Biochemist: The serine in the Asp-Ser-Leu motif stands out, since carrier proteins typically bear their phosphopantetheine arm there. Our target is a carrier domain-containing protein from Streptomycetaceae, and the binder is a nanobody.

Target: MSAITIDATAEAKVRDILANSLDLDGEELTRTGLFVDEYGADSLCAIEMLSALEVAFGVTIEQDELENMVHFEAVLEVLSRAESR

Starting nanobody: QVQLQESGGGLVQAGGSLRLSCTTSGNTGWFNVDSWFRQAPGEEREFVGAIESLEGSTDYADSVKGRFTISRDNAKNTFYLQMNSLKTEDTAVYYCAKAKTREITRPEEEYDYWGQGTQVTVSS

Predicted starting complex, target first:
């Protein structure tokens, strides 16, 4: 089994994780708001965010996926292809 | 689409201080090296200093070490060059530059994005 299903519950969980990592209210996070440019996210945020997602969903996300994790919607796409641990 | 804009250049007396700013827009990358270069009339553009985004490690040209400091404000997508104890030989056009990479590098060819330059003139 190589991928998880992203339903509404999983999507809400991702939003909470991302908002917490970005120090944002969930309402501030839009689906295509760029983490770095719009929210001023730093390199440590990327590492924290990746780790939090791996723990929460029991998946492995390759480090080179960070370059794709530029906004909320893109994170959902990365998760949809991540392998279960 | 990454764009850089310098500001803060001007005329200053030797021994004085000046802070340059470089505002970035359109950056999607988590890992960056932010740098300053300068070019005096008739000279090649030379490395001044750089800072990497993960640990904040810095590197400076010997000619400015101890006098210049690079810093960042990620909330403002801005990085700075604080120039203290300025000398007439610091007179140059200063350029900010950014490379989407984790490790500091000095050759200008390694930098992908450049500002337009701002003039710094140090009078005696």
């Amino acid at each position: 089994m190589s991928a998880i299903t992203i339903d509404a519950t999983a999507e809400a969980k991702v939003r909470d994780i991302l908002a917490n990592s970005l120090d944002l209210d969930g309402e501030e996070l839009t689906r295509t708001g760029l983490f770095v440019d719009e929210y001023g996210a730093d390199s440590l945020c990327a590492i924290e965010m990746l780790s939090a997602l791996e723990v929460a969903f029991g998946v492995t996300i390759e480090q080179d996926e960070l370059e794709n994790m530029v906004h909320f919607e893109a994170v959902l796409e990365v998760l949809s292809r991540a392998e279960s641990r | 689409q990454v764009q850089l804009q310098e500001s803060g250049g001007g005329l200053v007396q030797a021994g004085g201080s000046l802070r340059l700013s470089c505002t970035t827009s359109g950056n999607t990358g988590w890992f960056n090296v932010d740098s300053w270069f300068r070019q005096a009339p008739g000279e090649e553009r030379e490395f001044v200093g750089a800072i990497e985004s993960l640990e904040g490690s810095t590197d400076y040209a010997d000619s400015v070490k101890g006098r210049f400091t690079i810093s960042r404000d990620n909330a403002k997508n801005t990085f700075y060059l604080q120039m203290n104890s300025l000398k007439t030989e610091d007179t140059a056009v200063y350029y900010c530059a950014k490379a989407k990479t984790r490790e500091i590098t000095r050759p200008e060819e390694e930098y992908d994005y450049w500002g337009q330059g701002t003039q710094v003139t140090v009078s005696s």

How do they meet?

Structural biologist: All structures and binding effects here are computed, and none is measured. With each chain numbered sequentially, not by an antibody scheme, that serine is target S43. Binder S53 hydrogen-bonds to it, with F31 and L54 alongside, while binder W30 lies among mostly hydrophobic target residues.

Biochemist: What does G29K do in the binder's CDR1?

Structural biologist: G29 only grazes target V36. Lysine is predicted to destabilize the complex greatly, and no reliable pose emerges. A long, charged side chain may suit this spot poorly.

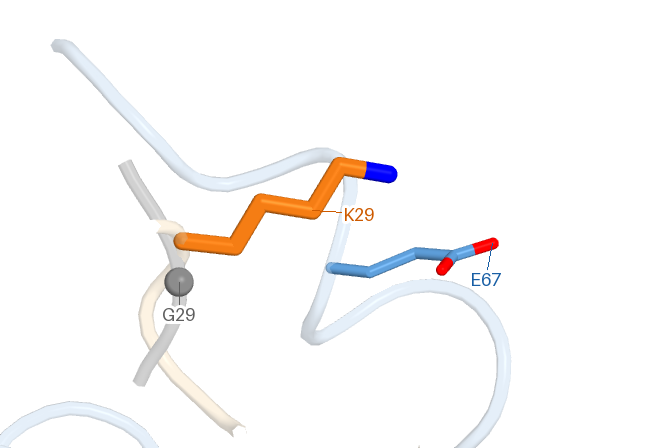
G29K near target E67, with the old side chain gray, the new one orange and target residues blue. Each close-up shows one of several predicted models, with close polar atoms joined by dashes; the text goes by what most predictions agree on, which may be fewer bonds.

Biochemist: And E55G, in CDR2?

Structural biologist: E55 has no consistent target contact, yet the mutant is predicted to bind far worse. Its placement is uncertain, and the contacts don't explain the loss.

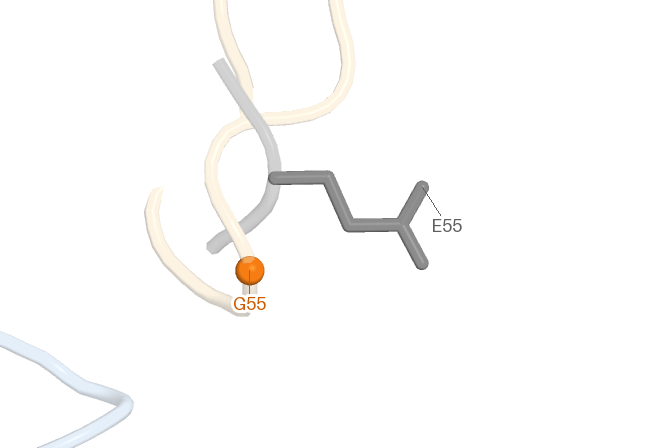
E55G, with no target residue close enough to draw.

Biochemist: What about W30N/S53Q/L54S/R102V?

Structural biologist: W30 nestles against target F35, V36, A41, C45, A46, M49 and L66, and hydrogen-bonds to the L66 and M69 backbones. S53 bonds to target S43, L54 touches S43 and I47, and R102 skims Q63 and L66. The calculation strongly disfavors this mutant and finds no convincing pose. Losing the tryptophan's packing is plausibly costly, but no substitution is isolated.

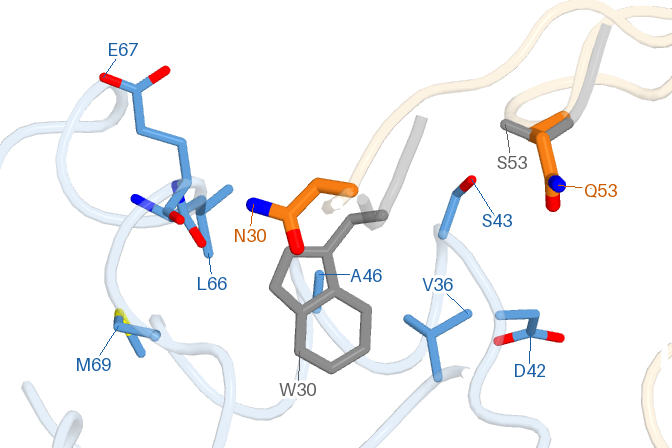
W30N/S53Q laid onto the earlier pose, near target V36, S43, L66 and M69.

Biochemist: How does G26K/T28F/W30M/L54Q fare?

Structural biologist: Besides W30 and L54, this replaces G26, whose backbone bonds to target D37, and T28, which rests on target L34 and V70. The modelled interaction gets much weaker, with no dependable pose. Disturbing several contact points together may be responsible.

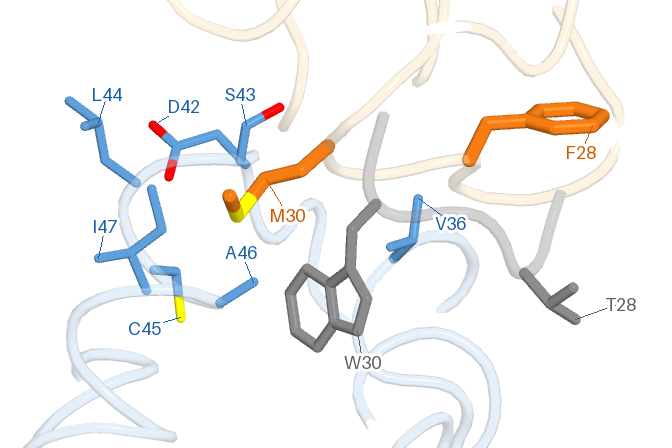
T28F/W30M laid onto the earlier pose, near target V36, S43, A46 and I47.

Biochemist: And R102L alone, in CDR3?

Structural biologist: R102 only brushes target Q63 and L66. Predicted binding is essentially unchanged, so the start remains the running best. Leucine makes no lasting contact, binder N77 gains packing against target D37, and W30 loses its bond to target M69. The arginine apparently contributes little in this design.

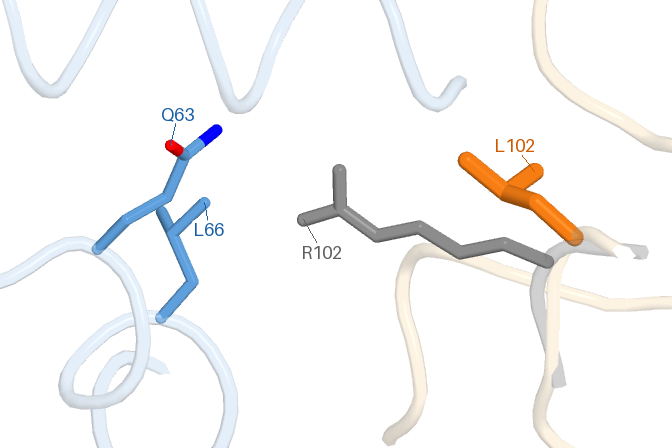
R102L beside target Q63 and L66.

Biochemist: What happens with S53L/K100R/T101S/P107G?

Structural biologist: S53 bonds to target S43, while the three CDR3 residues have no regular target partner. The set is predicted to impair binding severely, leaving the pose unresolved. Leucine lacks serine's hydroxyl, which could matter, though the other substitutions may contribute.

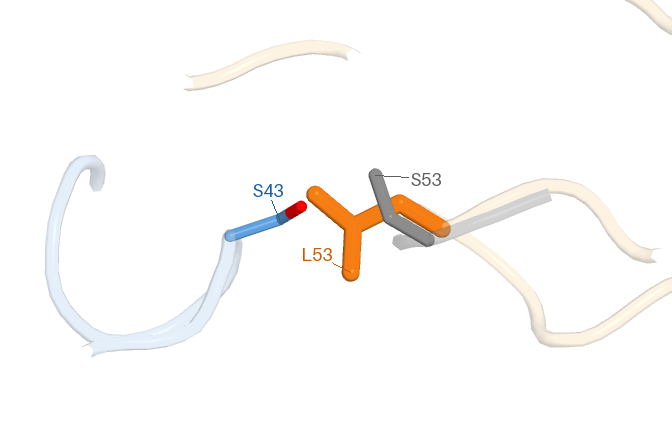
S53L laid onto the earlier pose, beside target S43.

Biochemist: And N27F/N32Y/K100L/R102G?

Structural biologist: N27 lightly touches target V36 and D37, and R102 skims Q63 and L66. N32 and K100 make no persistent contact. The mutant is predicted to bind far worse and cannot be placed reliably. Such sparse contacts offer no explanation.

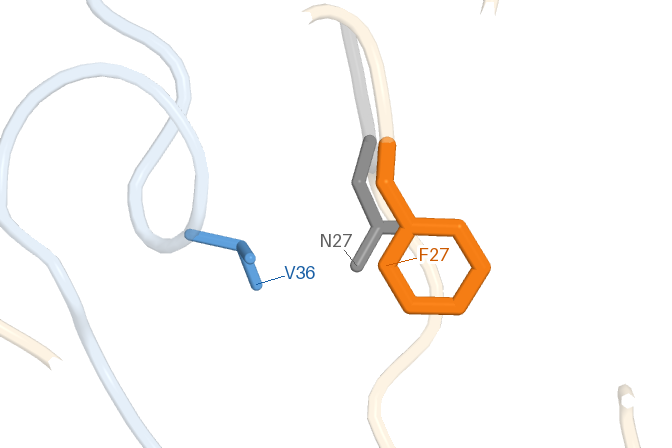
N27F beside target V36.

Biochemist: How about N27F/N32S/E103T/E109G?

Structural biologist: Of these, only N27 reaches the target, marginally, at V36 and D37. The modelled interaction gets weaker. The pose is uncertain, and the contacts reveal no cause.

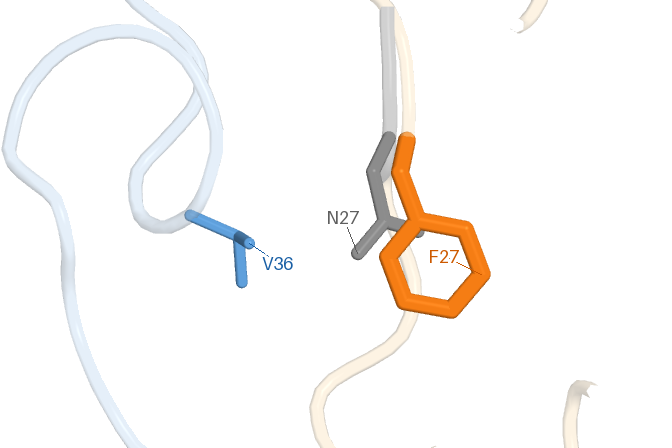
N27F with target V36 nearby.

Biochemist: And N27F/N32S/K100S/P107G?

Structural biologist: Again N27 grazes target V36 and D37, and the others lack stable contacts. This combination is predicted to improve binding and becomes the running best, with all four substitutions carried forward. F27 still only grazes the same residues, and the others gain nothing, so contacts don't explain it. Since the previous mutant also had N27F/N32S, the difference lies in CDR3, perhaps in its shape or charge.

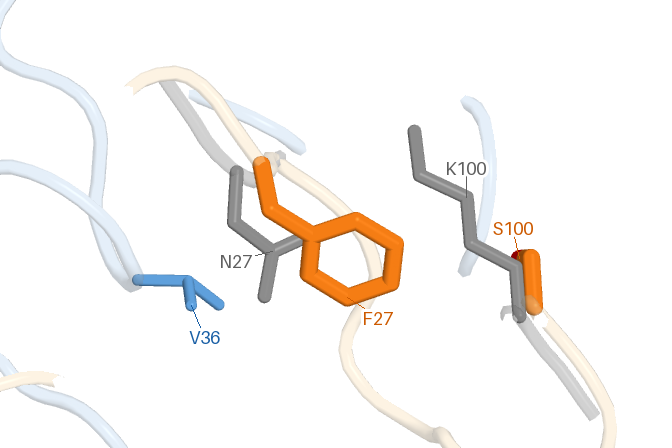
N27F/K100S, with target V36 drawn.

Biochemist: What does W30I do on that background?

Structural biologist: W30 fills the hydrophobic site around target F35, M49 and L66, bonding to the L66 and M69 backbones. Isoleucine is predicted to destabilize the complex greatly, and no credible pose remains. Hydrophobicity alone seems insufficient: isoleucine has neither the indole's broad face nor its NH donor.

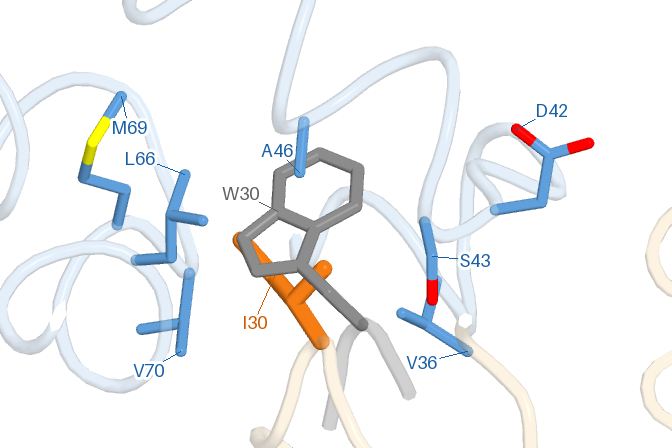
W30I among target V36, S43, A46, L66 and M69.

Biochemist: What about S32D/S53N/S100K/R102L?

Structural biologist: S53 bonds to target S43, and in the running best R102 hydrogen-bonds to target Q63. S32 and S100 have no steady partners. The calculation strongly disfavors the mutant, whose pose is unclear. Disrupting those bonds could contribute, although R102L made little difference in the starting design.

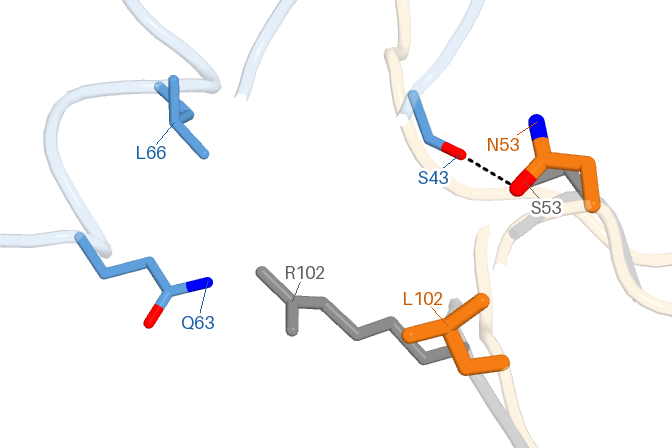
S53N/R102L with target S43, Q63 and L66.

Biochemist: And G26E/G29R/F31L/L54V?

Structural biologist: G26 bonds to target D37, G29 brushes V36, F31 lies against S43 and L66, and L54 against S43 and I47. The mutant is predicted to bind much worse, without a trustworthy pose. Replacing glycines may strain CDR1, and smaller hydrophobic residues may leave gaps, but these effects cannot be separated.

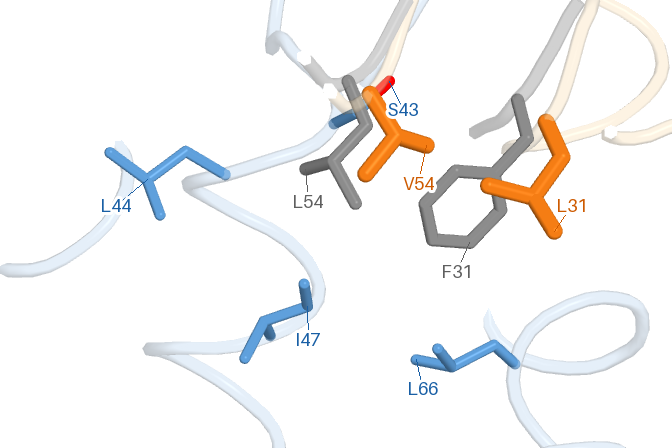
F31L/L54V laid onto the earlier pose, near target S43, L44, I47 and L66.

Biochemist: How does E52D/S100R/R102D/E109G fare?

Structural biologist: Only R102 has a consistent contact, its bond to target Q63. The modelled interaction gets far weaker, and no clear pose appears. Aspartate may be too short to preserve that bond, though the charges across CDR3 also change.

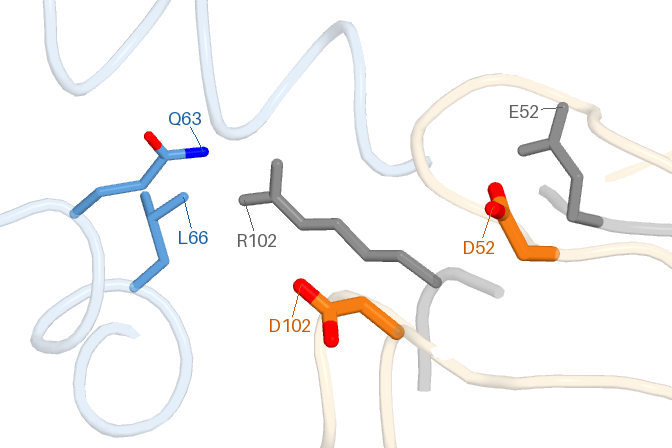
E52D/R102D with target Q63 and L66.

Biochemist: What does G29Y do?

Structural biologist: G29 has just its glancing contact with target V36. Tyrosine is predicted to stabilize the complex and joins the running best. Y29 packs against target E67, W30 gains packing and a backbone hydrogen bond with E67, and F31 reaches target I47, while R102 loses its bond to Q63. The flat ring probably helps seat CDR1 against E67 in a way that flexible lysine does not, despite its complementary charge.

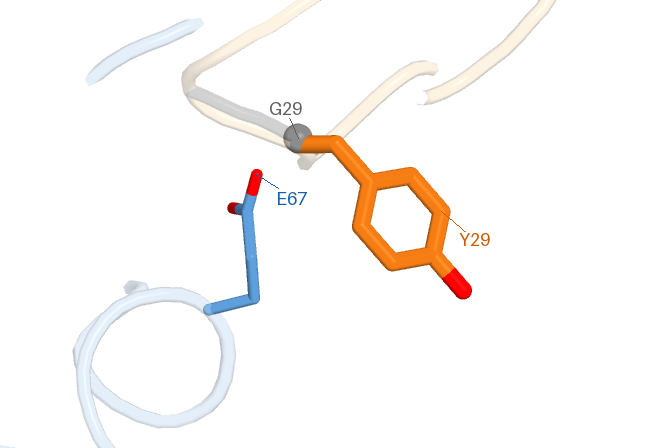
G29Y beside target E67.

Biochemist: And F27R/Y29L/F31Y/L54V?

Structural biologist: F27 skims target V36 and D37, Y29 rests on E67, and L54 on S43. F31 touches target S43, I47 and L66, with a backbone bond to E67. The set is predicted to impair binding heavily, and its placement is unreliable. Losing the ring at 29 or adding a hydroxyl among hydrophobic neighbors at 31 might be costly, but neither is isolated.

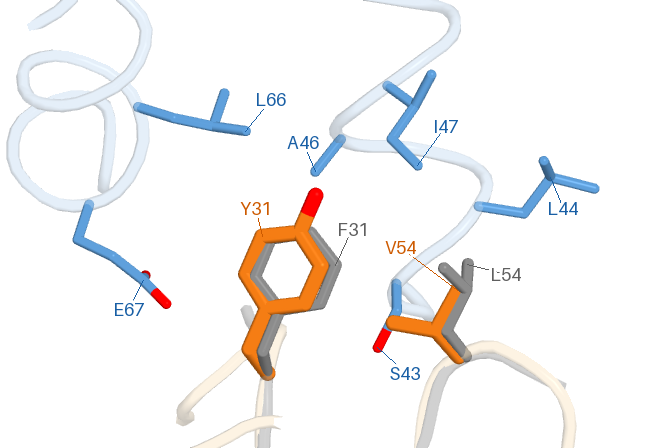
F31Y/L54V laid onto the earlier pose, near target S43, I47, L66 and E67.

Biochemist: What about S53I alone?

Structural biologist: S53 bonds to target S43 through both backbone and side chain. Isoleucine is strongly disfavored by the calculation, with no settled pose. It removes the hydroxyl and adds branched bulk, suggesting a need for a small polar residue. That fits the earlier mutants carrying glutamine, leucine or asparagine here.

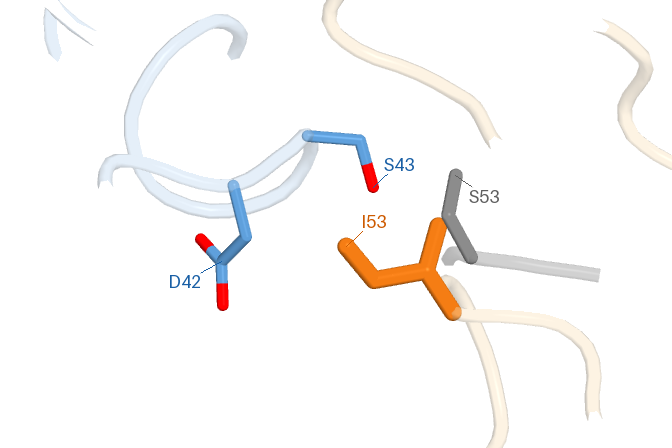
S53I beside target D42 and S43.

Biochemist: And W30H?

Structural biologist: W30 occupies its hydrophobic site and now also contacts target E67. With histidine, the nanobody is predicted to bind far worse. It adopts a different pose, where H30 hydrogen-bonds to target N20, D23 and D25 and packs against D23. The smaller, more polar ring probably cannot fill the original site.

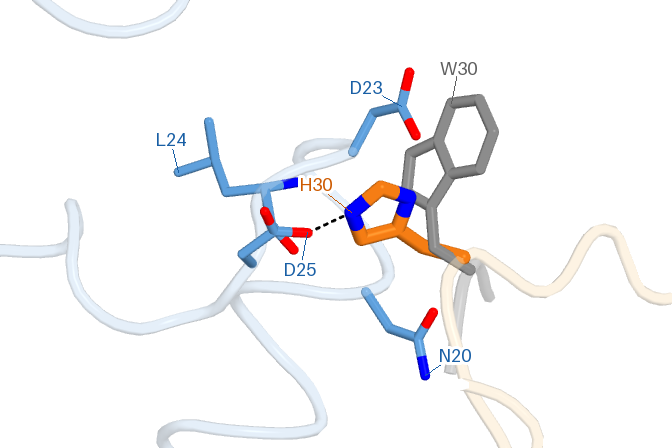
W30H with the old binder laid onto the new pose, near target N20, D23, L24 and D25.

Biochemist: How about Y29V/W30L/F31H/S53G?

Structural biologist: Y29 leans on target E67, W30 fills the hydrophobic site, F31 covers S43, I47 and L66, and S53 bonds to S43. The modelled interaction gets much weaker, with no believable pose. Removing so much aromatic packing along with the hydroxyl is the likely cause.

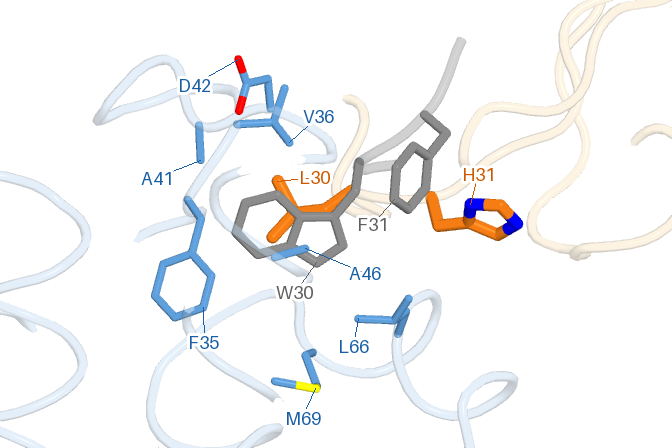
W30L/F31H among target F35, V36, A46, L66 and M69.

Biochemist: And Y29V by itself?

Structural biologist: Y29 packs against target E67. Valine is predicted to destabilize the complex greatly. V29 merely brushes target V36, W30 loses its packing with E67, and both W30 and F31 lose their backbone bonds to it. This supports the idea that tyrosine holds the neighboring loop residues against the target.

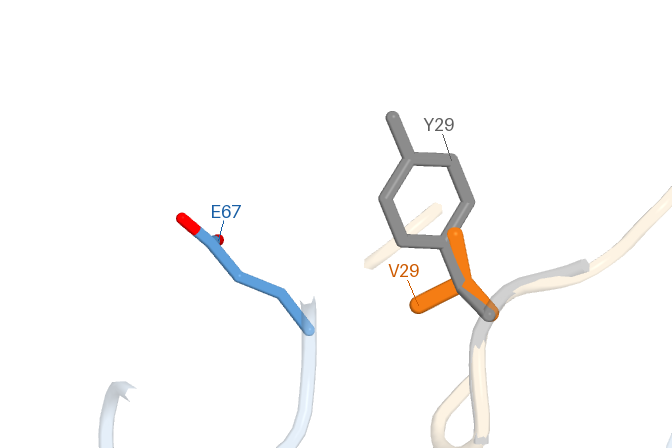
Y29V beside target E67.

Biochemist: Which design is best overall?

Structural biologist: The one carrying N27F/G29Y/N32S/K100S/P107G. It is predicted to bind far better than the start, with moderate confidence in the modelled interface.

Final nanobody: QVQLQESGGGLVQAGGSLRLSCTTSGFTYWFSVDSWFRQAPGEEREFVGAIESLEGSTDYADSVKGRFTISRDNAKNTFYLQMNSLKTEDTAVYYCAKASTREITRGEEEYDYWGQGTQVTVSS

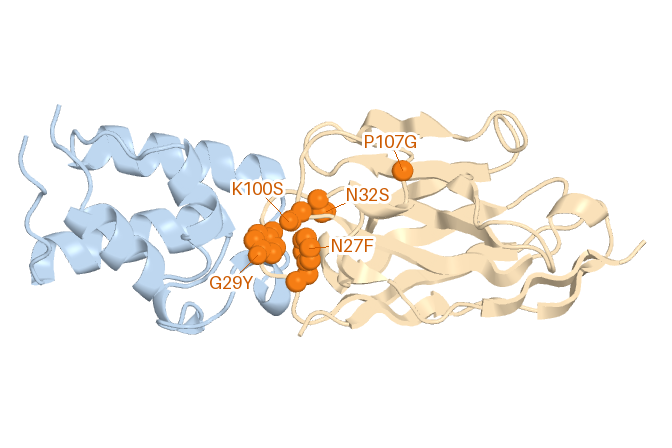
The whole final complex, with the target pale blue, the binder pale orange and side chains that differ from the start as orange spheres.

Biochemist: So what does this target want from a binder?

Structural biologist: The predictions favor an aromatic stretch in CDR1. Tryptophan at 30 fills the hydrophobic site and bonds to the target backbone, and tyrosine at 29 packs against target E67. In CDR2, they favor a small hydrogen-bonding serine at 53, facing target S43.

Around that core, the favored design keeps hydrophobic F31 against target S43, I47 and L66, and L54 against S43, though neither is substituted alone. Binder G26 and N77 bond to target D37, T28 touches target L34, and N74 touches target D42.

The predictions argue against smaller residues at 30, lysine or valine at 29, and bulk at 53. They also favor caution away from the interface, since E55G is strongly disfavored despite removing no consistent contact.